# Designing a minibinder for bacterial cysteine dioxygenase type I

Target, cysteine dioxygenase type I: MTDITVRACAQAIVDAVERFGDDRNGLTAALRVPLGALARRDDLRDLGVPRQGNNVAFSSYLYFDGELSILLFEIPHDRAVPPHDHGVWEGFCVYRGKVRHSVYRRADDGTVDGFAELETVEESDMGPGDLSIVTPPADIHGFQALEEGSLGITVVNGVYKPERLYYQPEAKTYVVKTPNNPR

Starting binder: MDVDKLSDKEILELYNEYLKKLSGYDFESSNWDEEALKEWKEFQEVAKAYKRIYLRRDDKDDN

The predicted pose of the binder on its target:
Amino acid sequence: MTDITVRACAQAIVDAVERFGDDRNGLTAALRVPLGALARRDDLRDLGVPRQGNNVAFSSYLYFDGELSILLFEIPHDRAVPPHDHGVWEGFCVYRGKVRHSVYRRADDGTVDGFAELETVEESDMGPGDLSIVTPPADIHGFQALEEGSLGITVVNGVYKPERLYYQPEAKTYVVKTPNNPR
Amino acid sequence: MDVDKLSDKEILELYNEYLKKLSGYDFESSNWDEEALKEWKEFQEVAKAYKRIYLRRDDKDDN
Repeated sequence: MTDITVRACAQAIVDAVERFGDDRNGLTAALRVPLGALARRDDLRDLGVPRQGNNVAFSSYLYFDGELSILLFEIPHDRAVPPHDHGVWEGFCVYRGKVRHSVYRRADDGTVDGFAELETVEESDMGPGDLSIVTPPADIHGFQALEEGSLGITVVNGVYKPERLYYQPEAKTYVVKTPNNPR
Repeated sequence: MDVDKLSDKEILELYNEYLKKLSGYDFESSNWDEEALKEWKEFQEVAKAYKRIYLRRDDKDDN
């Protein structure tokens, strides 16, 4: 059986973004097929270029063209990834395992520095092939692997904003984080 | 650098070199120093050329 290639998947995503733009429902429907097919491959860990930097269990680039990124990464089981924003469109597809994924919105008025209240908009347990797309202004999400060894495919269309907010919901606070300098 | 003067092989080699060097983050940030920002912009130019070699383009569909 011939599996979808990473090249064919990337082409389909580029085409979908060009066709649907900010039509979130159309984009989600168009991405489900190629990402679902990609997630059925059993060899994605062997494809792509390992990401340098922090000592995470596993992370790699499957594709990058200066605008679109397709990433594979191991999702932590021993801790939650806290709610955070991106400033850009992001697709999240589970490759292996099981992941609890939550989407949030601000419940405060944004007038007090360092303070934020979040309201949970959606929460679901995602398995292999499941896809969720987050986009501003509803781009605050968090997740945690429900099984050790869970892997996610992340599609990012655009450049992350330079300073992202990471929230601590129980404390009703956030911190500002900047991306690491690549050198 | 003038990407238009590079061969397909040179573009693929530069792309892989930059991808390994600049791994982890796709961003434009005021916090990067001038040298890092210059390298990022060069990578983006190389990556655009890489895209045309690696993926099928709209102008191929017009043929």

All structures and binding outcomes here are computational predictions, and none has been measured.

## The binder's two helices

Problem: What does the binder mutation pair S23N/Y54T do to predicted affinity?

Solution: It lowers it sharply, so the starting binder remains the current lead. Binder S23 rests against target R51 and hydrogen-bonds to the backbone of target Q52. Binder Y54 lies against target R7 and Y63 and hydrogen-bonds with R7. The mutant cannot be placed reliably. Threonine probably lacks the reach of tyrosine, but either mutation could be responsible.

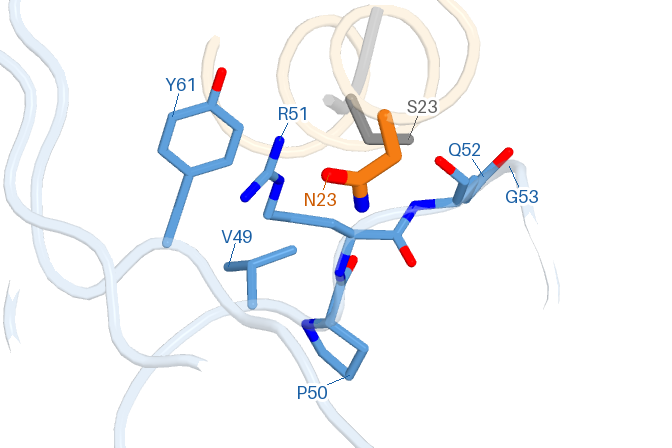
S23N, overlaid on the earlier pose near target R51, Q52 and Y61, with the old side chain gray, the new one orange and target residues blue. Here and below, any dashes link polar atoms that lie close in one sampled model; only those that persist from model to model count as bonds in the text.

Problem: Is L22A/K48L expected to make the binder less effective?

Solution: Yes, far less effective. Binder L22 has no stable target contact, and binder K48 only grazes target D65, yet the mutant has no dependable binding geometry. The contacts do not explain this loss.

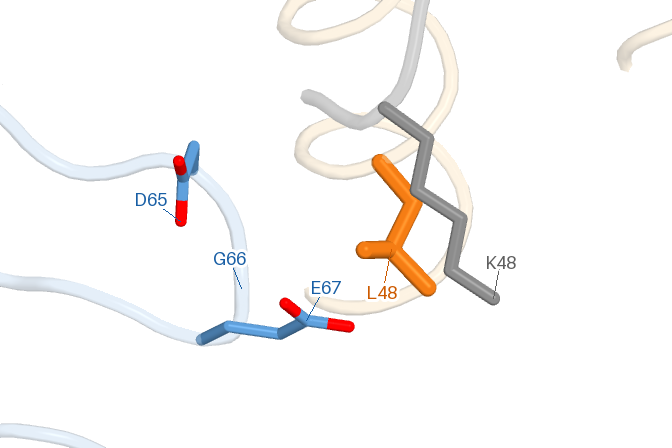
K48L beside target D65, G66 and E67.

Problem: Rate Y54N/L55Q for predicted binding: helps, hurts, or neutral?

Solution: It hurts badly. The design removes the binder's Y54 ring from target R7 and Y63, and its L55 from target Q11. No reliable complex emerges. Both replacements are more polar, so lost nonpolar packing is a plausible cause.

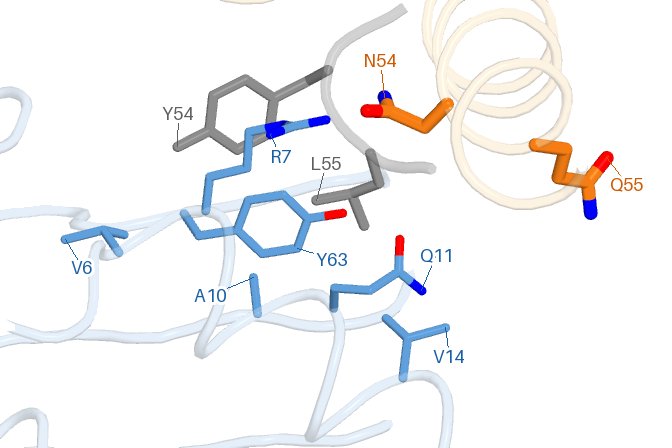
Y54N/L55Q, overlaid on the earlier pose near target R7, Q11 and Y63.

Problem: Classify predicted binding after S29E/Y50W as increased, decreased, or unchanged.

Solution: Increased, and this design becomes the current lead. Binder Y50 only brushes target Y63 and F64, whereas the larger W50 settles against target Y63 and D65. In the loop between the binder's helices, S29 skims target P162, while E29 hydrogen-bonds through its backbone to target N180. Either gain may outweigh a new close approach between like charges, binder R57 and target R7.

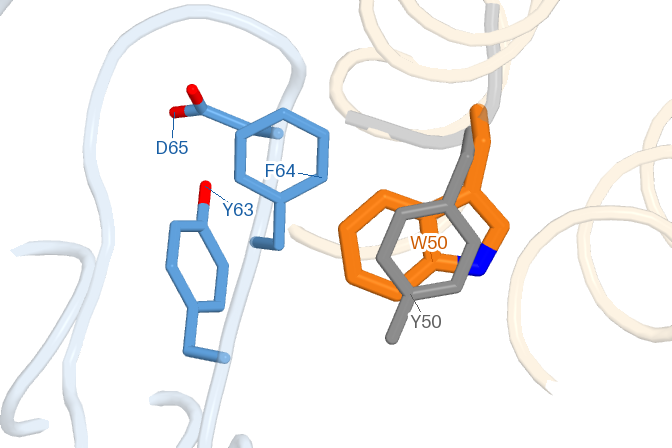
Y50W beside target Y63, F64 and D65.

## The binder's tail and the helical contacts

Problem: Up, down, or flat: predicted binding after D58E/N63D?

Solution: Flat, so neither mutation is kept. In the binder's tail, D58 makes a backbone hydrogen bond to target R7, which E58 hardly reaches. Binder D63 loses the faint contacts of N63 with target T5, V6, R41 and L47. Binder R57 no longer crowds target R7, so small losses and gains may cancel.

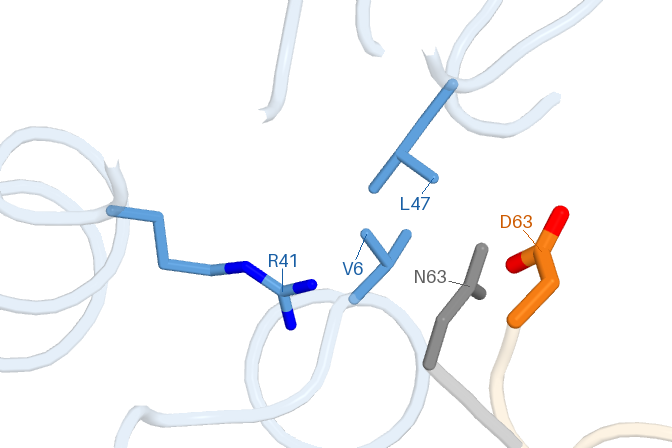
N63D near target V6, R41 and L47.

Problem: Would K51I/D59A be worth keeping for binding?

Solution: No, predicted binding declines steeply. Binder K51 lies against target V14 and forms a salt bridge with target D65, while binder D59 pairs with target R7. Neither replacement is charged, so neither bridge is possible, which may be why the mutant finds no convincing placement.

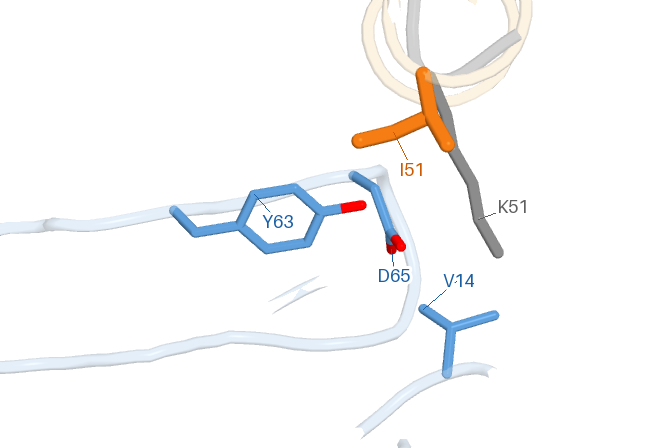
K51I, overlaid on the earlier pose near target V14, Y63 and D65.

Problem: Say what K51L/Y54D does to computed affinity.

Solution: It lowers it greatly, leaving the binding geometry uncertain. Leucine cannot reproduce binder K51's salt bridge to target D65. Aspartate might seem a good partner for target R7, but it lacks the ring that binder Y54 sets against target R7 and Y63. Both losses may contribute.

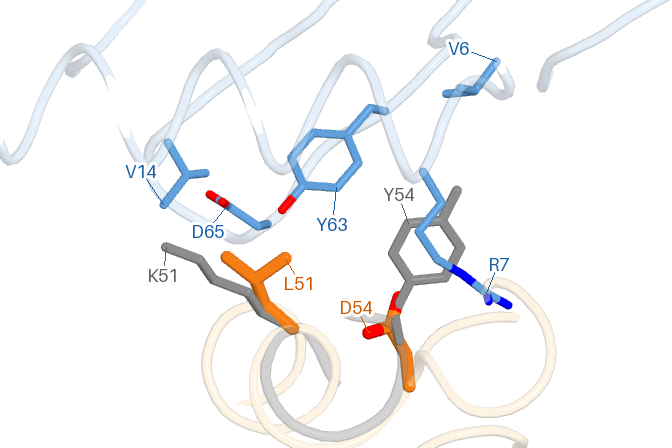
K51L/Y54D, overlaid on the earlier pose near target R7, V14, Y63 and D65.

## The connecting loop and its flanking helices

Problem: Does F27I/D62E make the binder less effective in the model?

Solution: No, it is predicted to be about equally effective, and the current lead stays. Binder F27 contacts target Y61, whereas I27 meets target P182. Binder E62 preserves the salt bridge of D62 with target R7 but not its packing, and binder Y54 loses its backbone hydrogen bond to that arginine. Trading one nonpolar contact for another while keeping the charge may explain the tie.

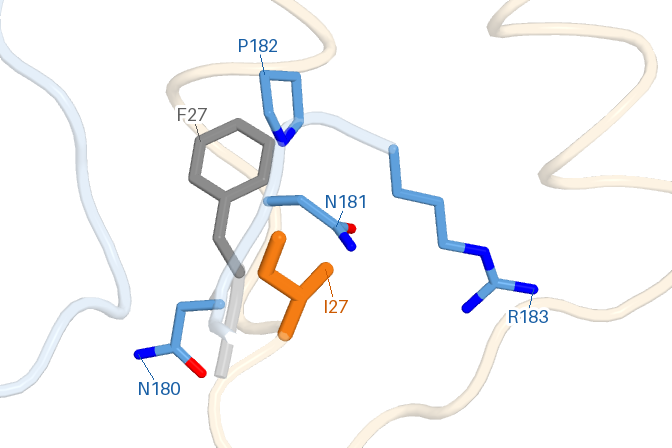
F27I near target N180, N181 and P182, with the old binder overlaid on the new pose.

Problem: Is Y15V/N63Q predicted to help, hurt, or be neutral?

Solution: It hurts severely, and no trustworthy complex forms. Y15, on the binder's first helix, hydrogen-bonds to the backbone of target F64, which valine's side chain cannot do. Binder N63 makes only glancing contacts, so Y15V is the likelier cause, though it is not tested alone.

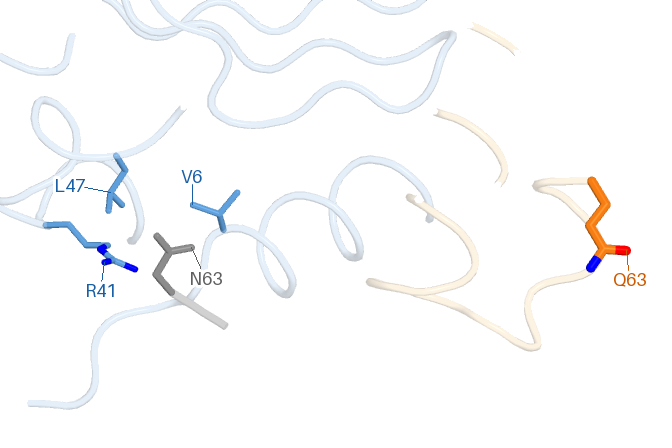
N63Q, overlaid on the earlier pose near target V6, R41 and L47.

Problem: Is modelled binding increased, decreased, or unchanged by Y54L/D59N?

Solution: Greatly decreased, with no reliable placement. Leucine is nonpolar but cannot make binder Y54's side-chain hydrogen bond to the backbone of target R7. Asparagine resembles binder D59 in size but lacks the charge for its salt bridge to the same arginine. Weakening both links to R7 may account for the drop.

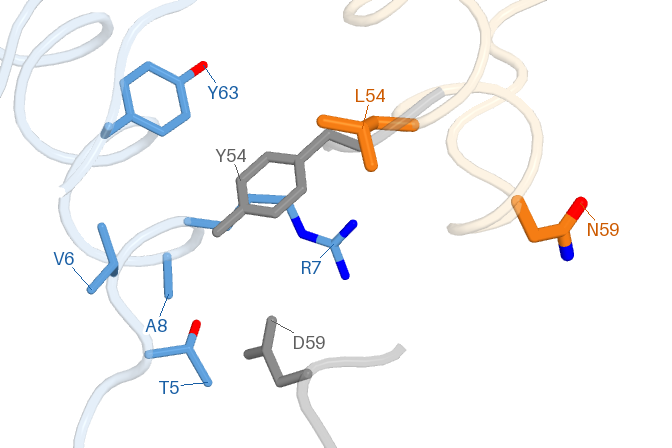
Y54L/D59N beside target T5, R7 and Y63.

Problem: After S23A/A47K, is expected binding up, down, or flat?

Solution: Far down, and the mutant's position is unresolved. Alanine removes the hydroxyl with which binder S23 bonds to the backbone of target P50 in the current lead. Binder A47 sits against target F64 and D65, where lysine may be too bulky despite its complementary charge.

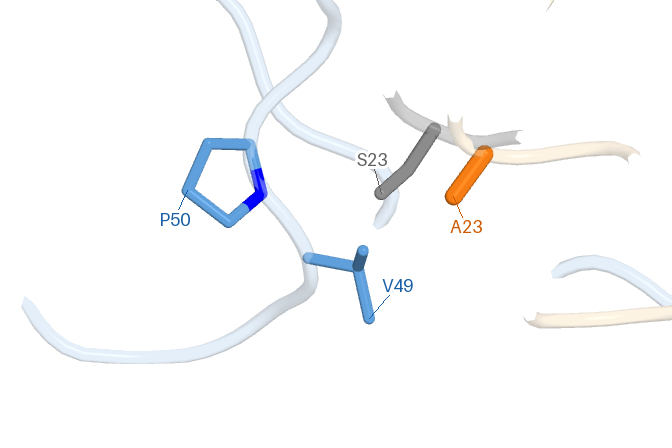
S23A beside target V49 and P50.

Problem: If G24K/E28I were adopted, would it be worth keeping?

Solution: Yes, predicted binding improves, making this the current lead. Binder position 24 only grazes target Q52 before and after. Binder E28 skims target R164, K177 and N180, whereas I28 nestles against target L71, V156 and Y160 and hydrogen-bonds through its backbone to target Y61 and Y160. That nonpolar patch plausibly suits isoleucine.

The binder also shifts, complicating the credit. Its D26 gains contacts with target R51 and Y61, and its E29 forms a salt bridge with R51. Its L19 leaves target Y61, its Y54 loses the backbone bond to target R7, and its R57 moves clear of that arginine.

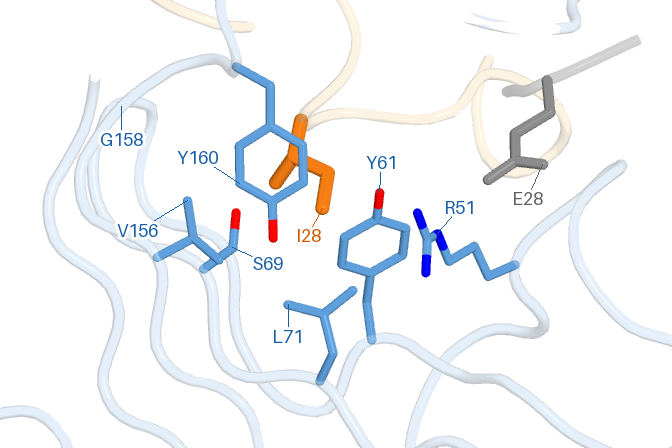
E28I near target Y61, L71, V156 and Y160, with the old binder overlaid on the new pose.

Problem: What does N31D/D62E do to expected affinity?

Solution: It lowers it. Binder position 31 trades faint contacts with target P179 and N181 for one with T178, and binder position 62 has no stable partner either way. The harm may be indirect, since binder D26 loses target R51 and Y61, and binder I28 loses target L71.

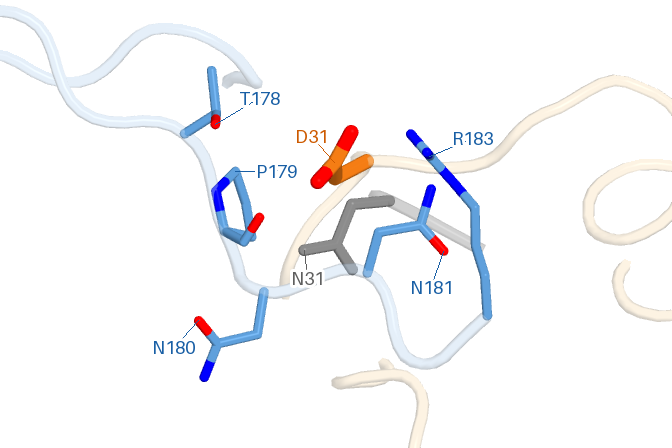
N31D near target T178, P179 and N181.

## Around target F64 and Y160

Problem: Is L19I/L22V/W32Q/A47G predicted to render the binder less effective?

Solution: No, far more effective, and it becomes the current lead. Binder I19 keeps the contact of L19 with target V49 and adds F64. Binder V22 also reaches F64, and binder Q32 meets target P162, whereas L22 and W32 have no lasting partners. Binder G47 gives up the packing of A47 against target F64 and D65, only brushing the latter.

The binder shifts again. Its S23 now rests against target R51 and Y61 in place of its D26, and its F27 moves from target Y61 to Y160. Smaller side chains may let the helices close around F64, but no single mutation can be credited.

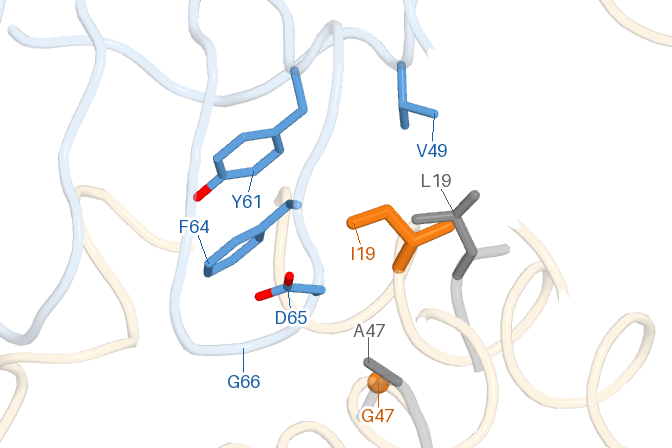
L19I/A47G beside target V49, F64 and D65.

Problem: Rate the predicted effect of Y15F/F27V/Q32I/D58E: helps, hurts, or neutral?

Solution: It hurts greatly. Without the hydroxyl, binder F15 loses the hydrogen bond to the backbone of target F64 and has no stable contact. Binder position 27 moves from target Y160 to G53, position 32 leaves target P162, and position 58 loses its light touch on target R7.

The binder repositions, bringing its D4 and D8 to the target's T5–R7 stretch. However, its I19, S23 and Y25 lose interactions with target F64, Q52 and P182, respectively. As with Y15V, the missing hydroxyl is a suspect, but it is not isolated.

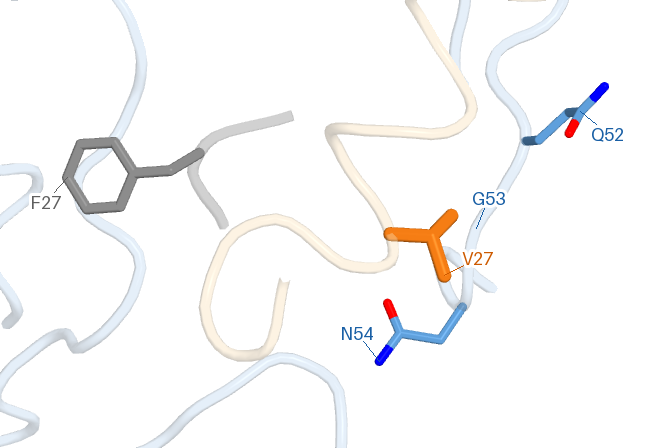
F27V near target Q52, G53 and N54, with the old binder overlaid on the new pose.

Problem: Classify computed binding after S30G/D62E as increased, decreased, or unchanged.

Solution: Sharply decreased. Binder S30 lies against target Y160, while G30 only skims target P162. Binder E62 gains a salt bridge with target R7, which D62 hardly reaches, and binder I28 picks up target Y160. However, binder V22 loses target F64, and binder S23 loses its packing with target R51 and Y61. Glycine may loosen the loop. D62E appears earlier in both a neutral and a worse design, so its share is unclear.

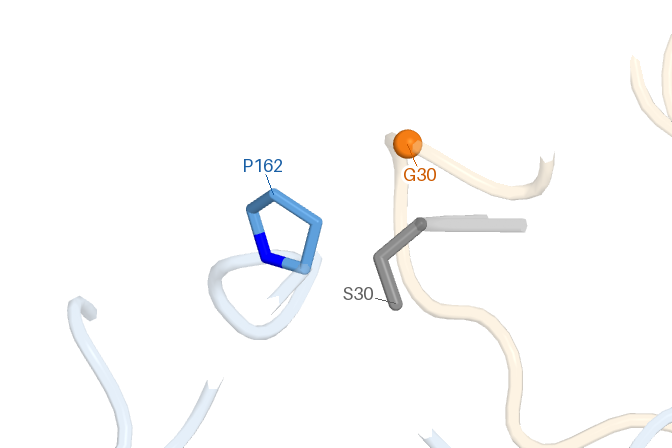
S30G near target P162, with the old binder overlaid on the new pose.

## The whole interface

The best design carries L19I/L22V/G24K/E28I/S29E/W32Q/A47G/Y50W. It is predicted to bind far better than the starting binder, and its interface is modelled with confidence.

Final binder: MDVDKLSDKEILELYNEYIKKVSKYDFIESNQDEEALKEWKEFQEVGKAWKRIYLRRDDKDDN

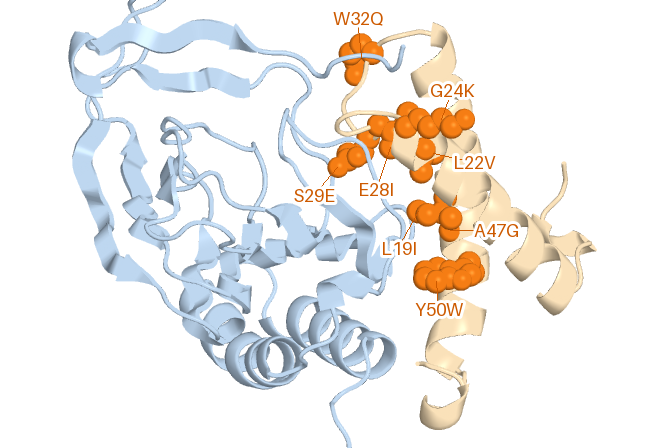
The final complex, with the target pale blue, the binder pale orange and side chains that differ from the start as orange spheres.

The predictions favor a binder that surrounds target F64 with nonpolar side chains, here I19, V22, I28, W40 and F43, while binder Y15 hydrogen-bonds to the F64 backbone. Nearby, they favor a small residue at binder position 47.

Along the binder's second helix, the favored pattern is a large aromatic at 50 against target Y63 and D65, lysine at 51 to pair with D65, tyrosine at 54 against target R7 and Y63, and leucine at 55 against target Q11. An acidic binder residue at 59 also complements R7. Around the connecting loop, binder S23 fits against target R51, Q52 and Y61, binder F27 and S30 meet target Y160, and binder Q32 meets target P162.

The predictions disfavor designs that replace binder Y15, S23 or Y54, remove the charge at 51 or 59, or put lysine at 47 or glycine at 30. Designs with conservative tail swaps bring no predicted gain, even when they add a salt bridge. Because every design combines mutations, these preferences for individual positions remain inferences.